The starting design was an 80-residue minibinder that lay against its target, a DUF427 domain-containing protein from Gammaproteobacteria, through one strand, the following loop and a helical stretch. Nothing was measured in the laboratory: all structures and effects on binding were computed.

Target sequence: MSDTDRIAIHDAAGTSQVFWGEHQIAKTTAARVLAETGYPERLYIPMDAVATDMLVVSDTMTHCPYKGDATYYHVHIDGEQLDDAAWCYARPIDAVAAIAGHLAFDHHALTIERPD

Starting binder sequence: RLNPFKSLIVRPLDDPDIKLVELEDKEGNIYTALVKLVGNRPVIIHGPDREAVRQILRLYRLEREEFIEAIKNGESLFFN

Co-folded model of the target and the binder:
Amino acid sequence: MSDTDRIAIHDAAGTSQVFWGEHQIAKTTAARVLAETGYPERLYIPMDAVATDMLVVSDTMTHCPYKGDATYYHVHIDGEQLDDAAWCYARPIDAVAAIAGHLAFDHHALTIERPD
Amino acid sequence: RLNPFKSLIVRPLDDPDIKLVELEDKEGNIYTALVKLVGNRPVIIHGPDREAVRQILRLYRLEREEFIEAIKNGESLFFN
């Protein structure tokens, strides 16, 4: 397999939103979409569009050779918590610099709405 | 208390701080990643497959002490 262009990033057109039930966790028109060869696209939302009072820093870390180090967050609302439901690459490698300081969300209890 | 996994196979690599792991769930799905310890904190080194990260973290949260010792000692885990 030739991996000359493994990752592409483009702006998400329109409004992106993240919910846990009735709670709006994020809303933005400035989200970015990361497309990785062979995998579903991933929405990345700028941190300033996220309700950070609904987040708790996790002690979880992962490393992707193609992106860098990710720190994780729990979503915590009203005494309930979704563990490791979000992550952020604060200092990604140059090839994916466009997602620096953006959060991706992934948890079965979350509704992630993307315009396309 | 139910553990949804059958086994964590831990294999050594040339770098002694990094282990190759194969996590098998009770439905037969296999998740593979490299794991290293920074202090006693596991760092999962993965390719594009986020599901492997999710499932390995799930095991870590269920069996923190056993997971850390398995990575540290290069010893596989088996669950009933």

Binder I44 and H46 formed backbone hydrogen bonds with target H63, while binder V43 rested on target T62 and binder P48 met target E36 and Y39. From the binder's first helix, R50 reached target Y72 and W87, and L57 covered target T60. Binder arginines also paired with the target's aspartates: R54 with D106, R61 with D83 and D84, and R64 with D59. Each variant was made from, and compared with, the best design so far, termed the reference.

## Variant 1: D49→S/R64→N

The pair D49→S/R64→N was predicted to diminish binding. Binder D49 had only grazed target Y39, whereas R64 had formed a salt bridge with target D59 that a neutral asparagine could not reproduce. The variant could not be placed reliably on the target, so this explanation remained tentative.

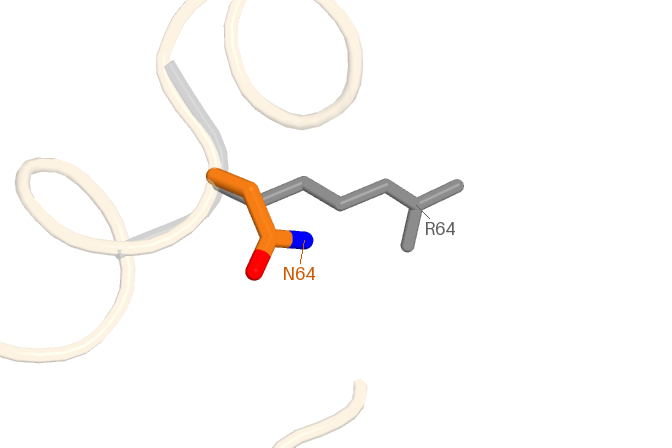
R64→N is shown with the old binder laid onto the new pose, the old side chain gray and the new one orange, and no target residue (blue in other close-ups) near enough to draw. These views use one predicted model apiece and draw its polar contacts as dashes; some don't hold up in repeat predictions, and the text doesn't count them.

## Variant 2: G47→P/P48→Y/R61→K

With G47→P/P48→Y/R61→K, predicted affinity increased greatly, and this variant became the reference. Binder P47 settled against target T62 and C64, where glycine had made no lasting contact, and may also have stiffened the loop. Binder Y48 kept the contacts with target E36 and Y39 and added a hydrogen bond to E36. Binder K61, however, lost the salt bridges to target D83 and D84. The gain therefore probably came from the loop, although its two mutations were not separated.

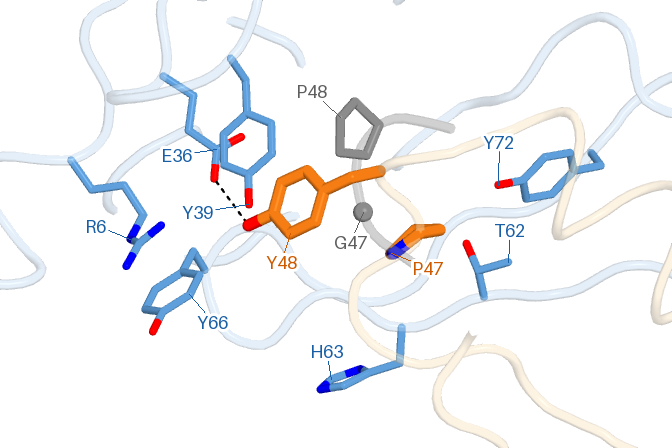
P48→Y and G47→P are shown near target E36, Y39, T62 and H63, with the old binder laid onto the new pose.

## Variant 3: R50→Q/L57→S

Computed binding went up sharply with R50→Q/L57→S, and both mutations were carried forward. Binder Q50 retained the hydrogen bond to target Y72 and the contacts with W87 and D106, while removing a positive charge from beside target R42. Binder S57 stayed against target T60 and added a hydrogen bond unavailable to leucine. Binder I44 also gained a backbone hydrogen bond with target M61. Relief of repulsion and better polar pairing were both plausible contributors.

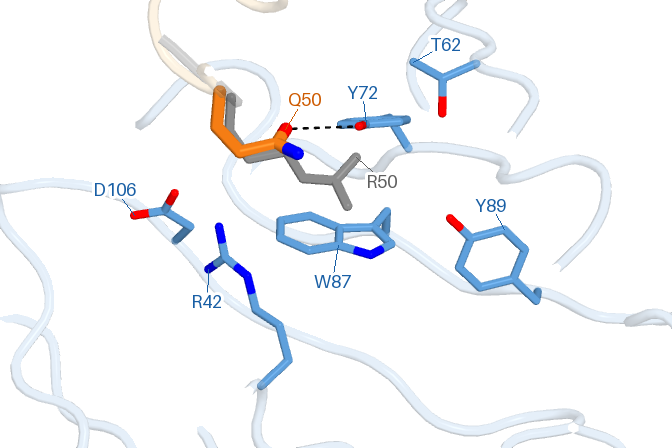
R50→Q is shown among target R42, Y72, W87 and D106.

## Variant 4: K61→R

The single mutation K61→R was predicted to boost binding, making this variant the new reference. In the preceding reference, binder K61 had come to hydrogen-bond with target S58 and T60 and to pair with D84. Arginine kept the links to target T60 and D84 and added salt bridges to D59 and D83. Its broad guanidinium group was probably better able to span this acidic cluster than the compact amine of lysine.

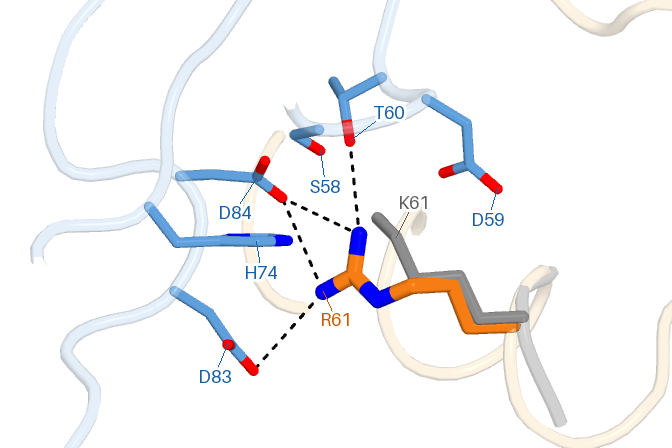
K61→R is shown with target S58, D59, T60, D83 and D84.

## Variant 5: I45→T/V53→I/R61→Y

The predicted effect of I45→T/V53→I/R61→Y was strongly negative. Binder position 45 still only brushed target H63, and I53 met target T62 and Y72 as valine had. Binder Y61, in contrast, lost the bonds to target D59, T60, D83 and D84. That loss was the likeliest cause, although binder P47 also left target T62 and C64, and the other mutations could not be cleared.

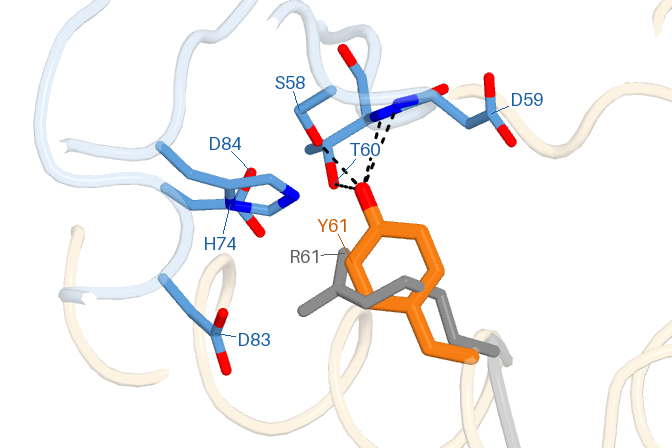
R61→Y is shown beside target D59, T60, D83 and D84.

## Variant 6: P47→S/Q50→M

Predicted affinity decreased with P47→S/Q50→M. Binder S47 gave up proline's contacts with target T62 and C64. Binder M50 still lay against target Y72, W87 and D106, but without an amide it lost the hydrogen bond to Y72. Either a looser loop or the missing polar bond could have accounted for the decline.

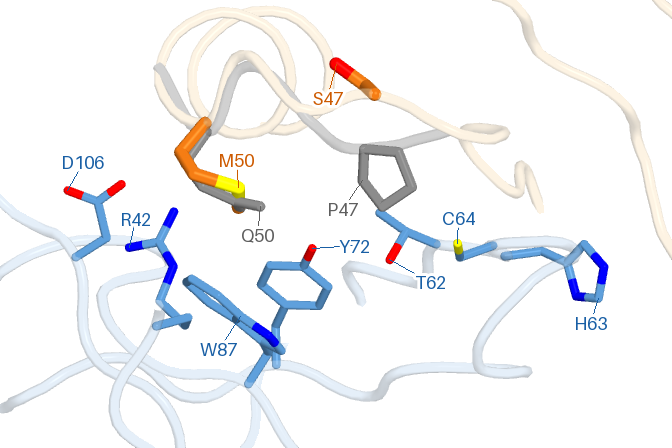
Q50→M and P47→S are shown with target T62, C64, Y72, W87 and D106.

## Variant 7: R54→Y

On its own, R54→Y was expected to hurt binding severely. In the reference, binder R54 donated hydrogen bonds to the backbone of target D83, D84 and D106 and leaned on D83 and H107. Tyrosine preserved only the contact with target D83. Arginine can reach several backbone carbonyls at once, which a rigid ring with one hydroxyl apparently could not match.

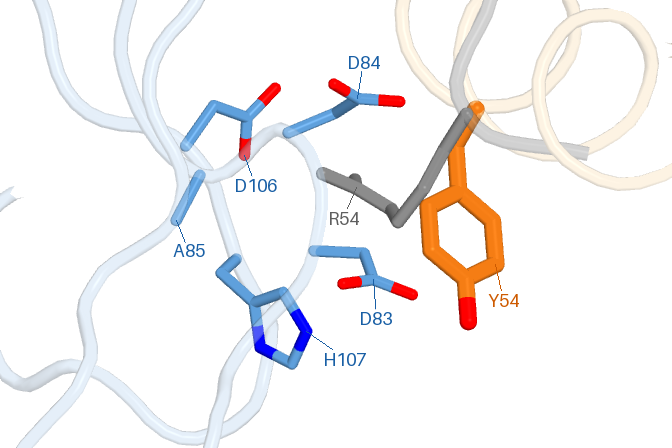
R54→Y is shown among target D83, D84, A85, D106 and H107.

## Variant 8: I44→R/Y48→N/R64→I

Computed binding went down steeply with I44→R/Y48→N/R64→I. In the reference, binder I44 had paired with the backbone of target M61 and H63, Y48 had engaged target E36, Y39 and C64, and R64 had bridged to target D59. No trustworthy arrangement emerged for the variant. Disturbing strand, loop and helix together may have been too much, but the loss could not be assigned to any one mutation.

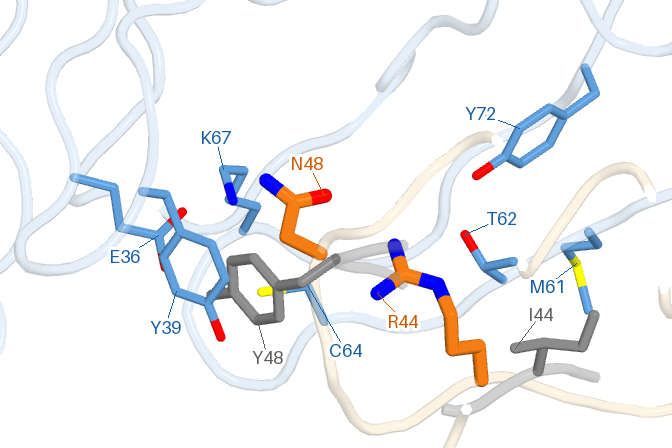
Y48→N and I44→R are shown with target E36, Y39, M61, T62 and C64.

## Variant 9: Y60→K/R61→H

Y60→K/R61→H was predicted to diminish binding greatly. Binder position 60 remained peripheral, with tyrosine skimming target D59 and lysine skimming D59 and T60. Binder H61, shorter than arginine and mostly uncharged, made no persistent contact with the acidic cluster. A positive charge on the neighbouring residue thus seemed no substitute for R61.

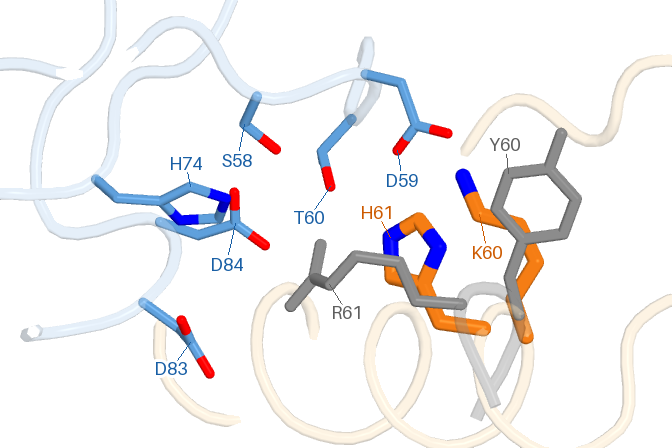
R61→H and Y60→K are shown near target D59, T60, D83 and D84.

## Variant 10: V43→A/R61→E/R64→K

For V43→A/R61→E/R64→K, the predicted effect was large and negative. Binder A43 kept its contact with target M61 but no longer reached T62 or H63. Binder E61 replaced arginine's salt bridges with a negative charge near target D59, while K64 preserved its own bridge to that aspartate. Charge reversal and thinner packing along the strand probably both contributed.

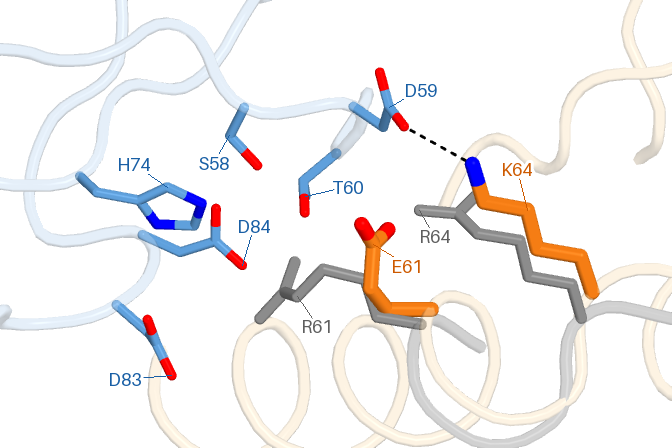
R61→E and R64→K are shown with target D59, T60, D83 and D84.

## Variant 11: I44→V

I44→V left predicted affinity essentially unchanged and was not retained. Binder V44 made the same backbone hydrogen bonds with target M61 and H63. Because the pairing ran through the main chain, another β-branched, strand-favouring residue apparently served equally well.

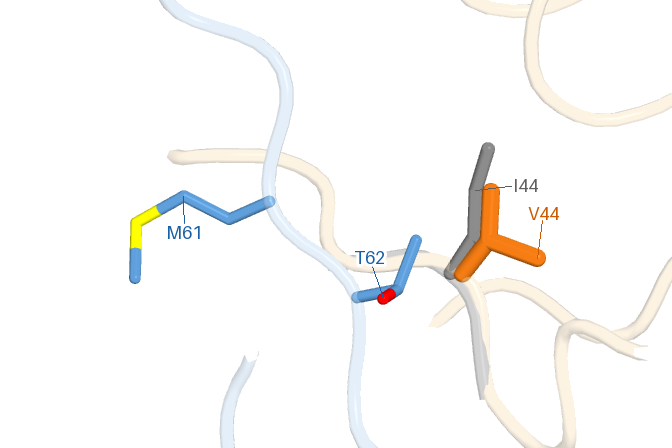
I44→V is shown beside target M61 and T62.

## Variant 12: Q50→Y/S57→K

The combination Q50→Y/S57→K was expected to hurt binding. Binder Y50 lay against target R42, Y72, W87 and D106 but lacked the hydrogen bond to Y72. Binder K57 exchanged the hydrogen bond to target T60 for a salt bridge with D59. Although binder H46 gained hydrogen bonds to target E36 and Y39, binder I44 lost its pairing with target M61. The bulkier residues may have kept the binder from seating closely.

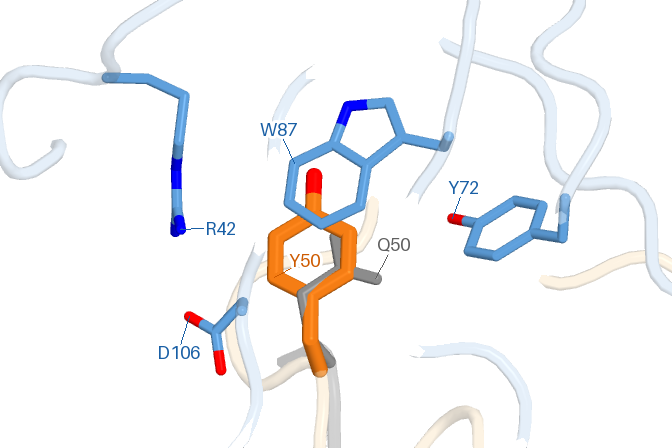
Q50→Y is shown among target R42, Y72, W87 and D106.

## Variant 13: V53→A

With V53→A alone, computed binding went down. Binder V53 had nestled against target T62 and Y72, and alanine held neither contact. Binder Y48 also lost its hold on target E36, suggesting that this small hydrophobic contact on the helix helped to position the loop.

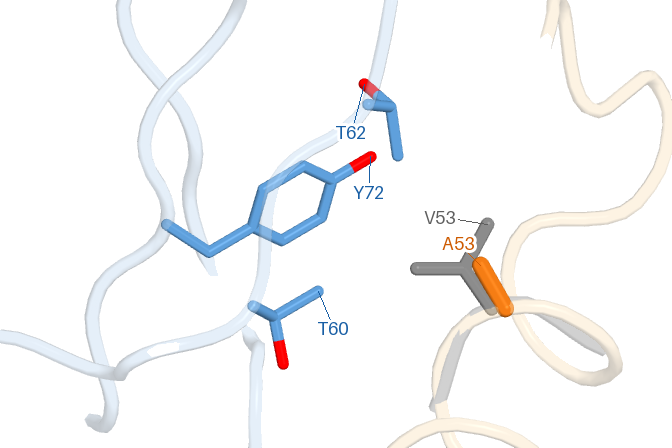
V53→A is shown with target T60, T62 and Y72.

## Variant 14: R54→Q/R61→F

Predicted affinity decreased sharply with R54→Q/R61→F. The mutations removed both binder arginines that had engaged target D83 and D84, leaving neutral side chains in their place. Loss of charge complementarity was a reasonable inference, but the modelled placement was too uncertain to establish any new contacts.

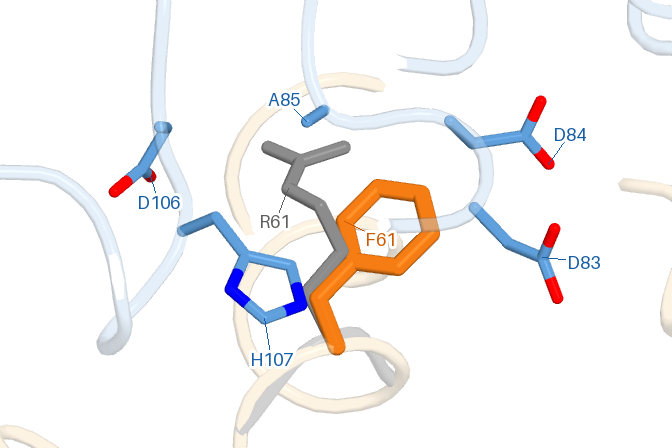
R61→F is shown with the old binder laid onto the new pose and target D83, D84, A85, D106 and H107 drawn.

## Variant 15: R61→D

R61→D had a negative predicted effect. Binder D61 lost the salt bridges to target D59, D83 and D84 and sat close to the like charge of D59. In the binder loop, Y48 released target E36, while H46 gained contacts with target Y39 and Y66. The decline was smaller than in variants 5, 9, 10 and 14, so the mutations accompanying the loss of R61 there may have carried costs of their own.

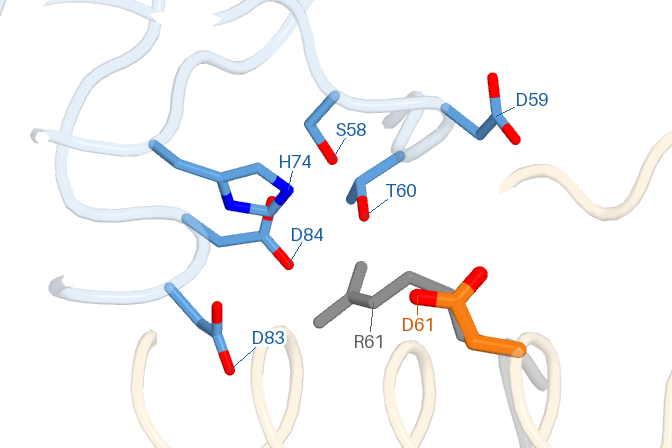
R61→D is shown near target D59, T60, D83 and D84.

## Variant 16: P12→K

Computed binding held steady with P12→K, and the reference was kept. Neither proline nor lysine at this binder loop position made a lasting contact with the target, so the added charge presumably had no partner.

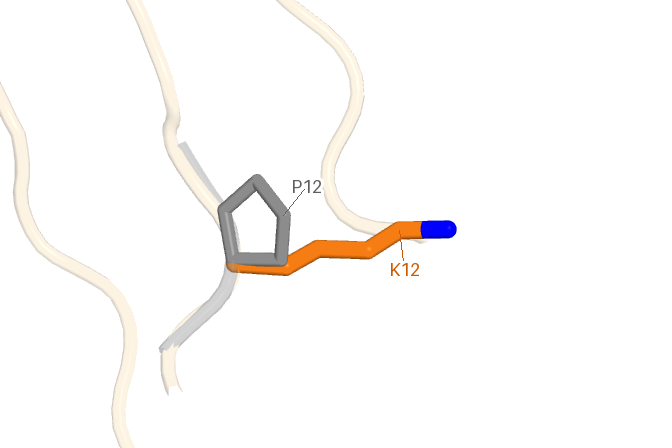
P12→K is shown with no target residue close enough to be drawn.

## Variant 17: R41→M/I44→R/Y60→R

R41→M/I44→R/Y60→R was predicted to diminish binding severely. The binder shifted, and none of the new residues kept a stable contact. Binder position 41 lost target D59 and M61, position 44 lost its backbone pairing with target M61 and H63, and position 60 lost its marginal contact with target D59. I44→R, shared with variant 8, may have disrupted the strand pairing, but it was never tested alone.

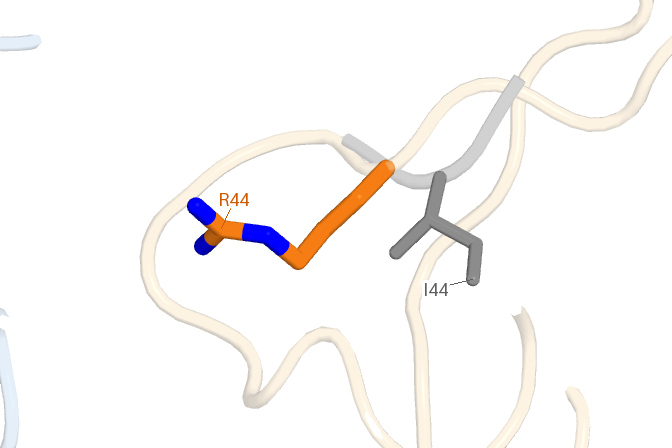
I44→R is shown with the old binder laid onto the new pose and no target residue near enough to draw.

## Variant 18: R41→M

By itself, R41→M made no appreciable difference to predicted affinity and was not adopted. Binder M41 still touched target M61 but lost the hydrogen bond to the backbone of target D59, and binder R61 lost its salt bridge to the same residue. These interactions appeared dispensable, which pointed to the other mutations, or to the combination, as the cause of the loss in variant 17.

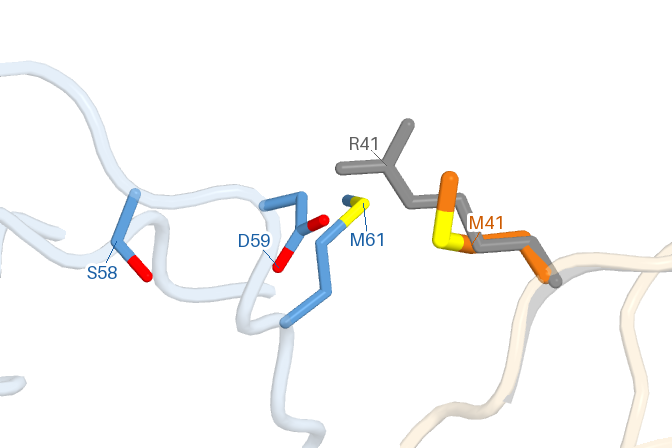
R41→M is shown beside target S58, D59 and M61.

## The final design and the target's preferences

The best design overall was variant 4, whose predicted affinity was far above that of the start and whose interface was modelled with confidence. It carried G47→P/P48→Y/R50→Q/L57→S, with binder position 61 returned to its starting arginine.

Final binder sequence: RLNPFKSLIVRPLDDPDIKLVELEDKEGNIYTALVKLVGNRPVIIHPYDQEAVRQISRLYRLEREEFIEAIKNGESLFFN

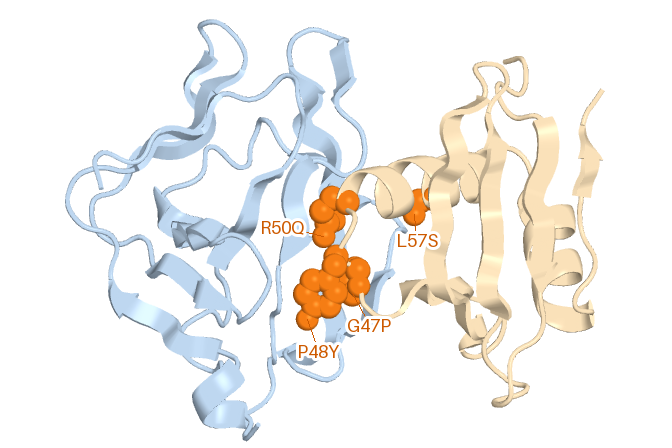
The whole final complex is shown with the target pale blue, the binder pale orange and the side chains that differ from the start as orange spheres.

The predictions favoured a binder that paired its backbone with target M61 and H63, with isoleucine or valine at binder position 44 and valine at 43. In the following loop, they favoured the combination of P47 against target T62 and C64 with Y48 against target E36 and Y39. Along the helix, the preferred side chains were modest in size: a neutral amide at 50 to bond with target Y72, a hydrophobic valine at 53 against target T62 and Y72, and a small hydroxyl residue at 57 for target T60. The target's acidic surface was best met by arginines at binder positions 54 and 61, the former bonding to backbone carbonyls and the latter to aspartate side chains.

Single mutations directly supported binder V53, R54 and R61, whereas the preferences at 43, 47, 48, 50 and 57 rested on combined changes. The predictions argued against trimming V53 to alanine, replacing either arginine, or placing an acidic residue at 61. Less directly, they disfavoured arginine at 44, a positive charge beside target R42, bulky residues at 50 and 57, and a neutral residue at 64 opposite target D59. Binder positions 12 and 41 tolerated the single substitutions tried, with no predicted gain.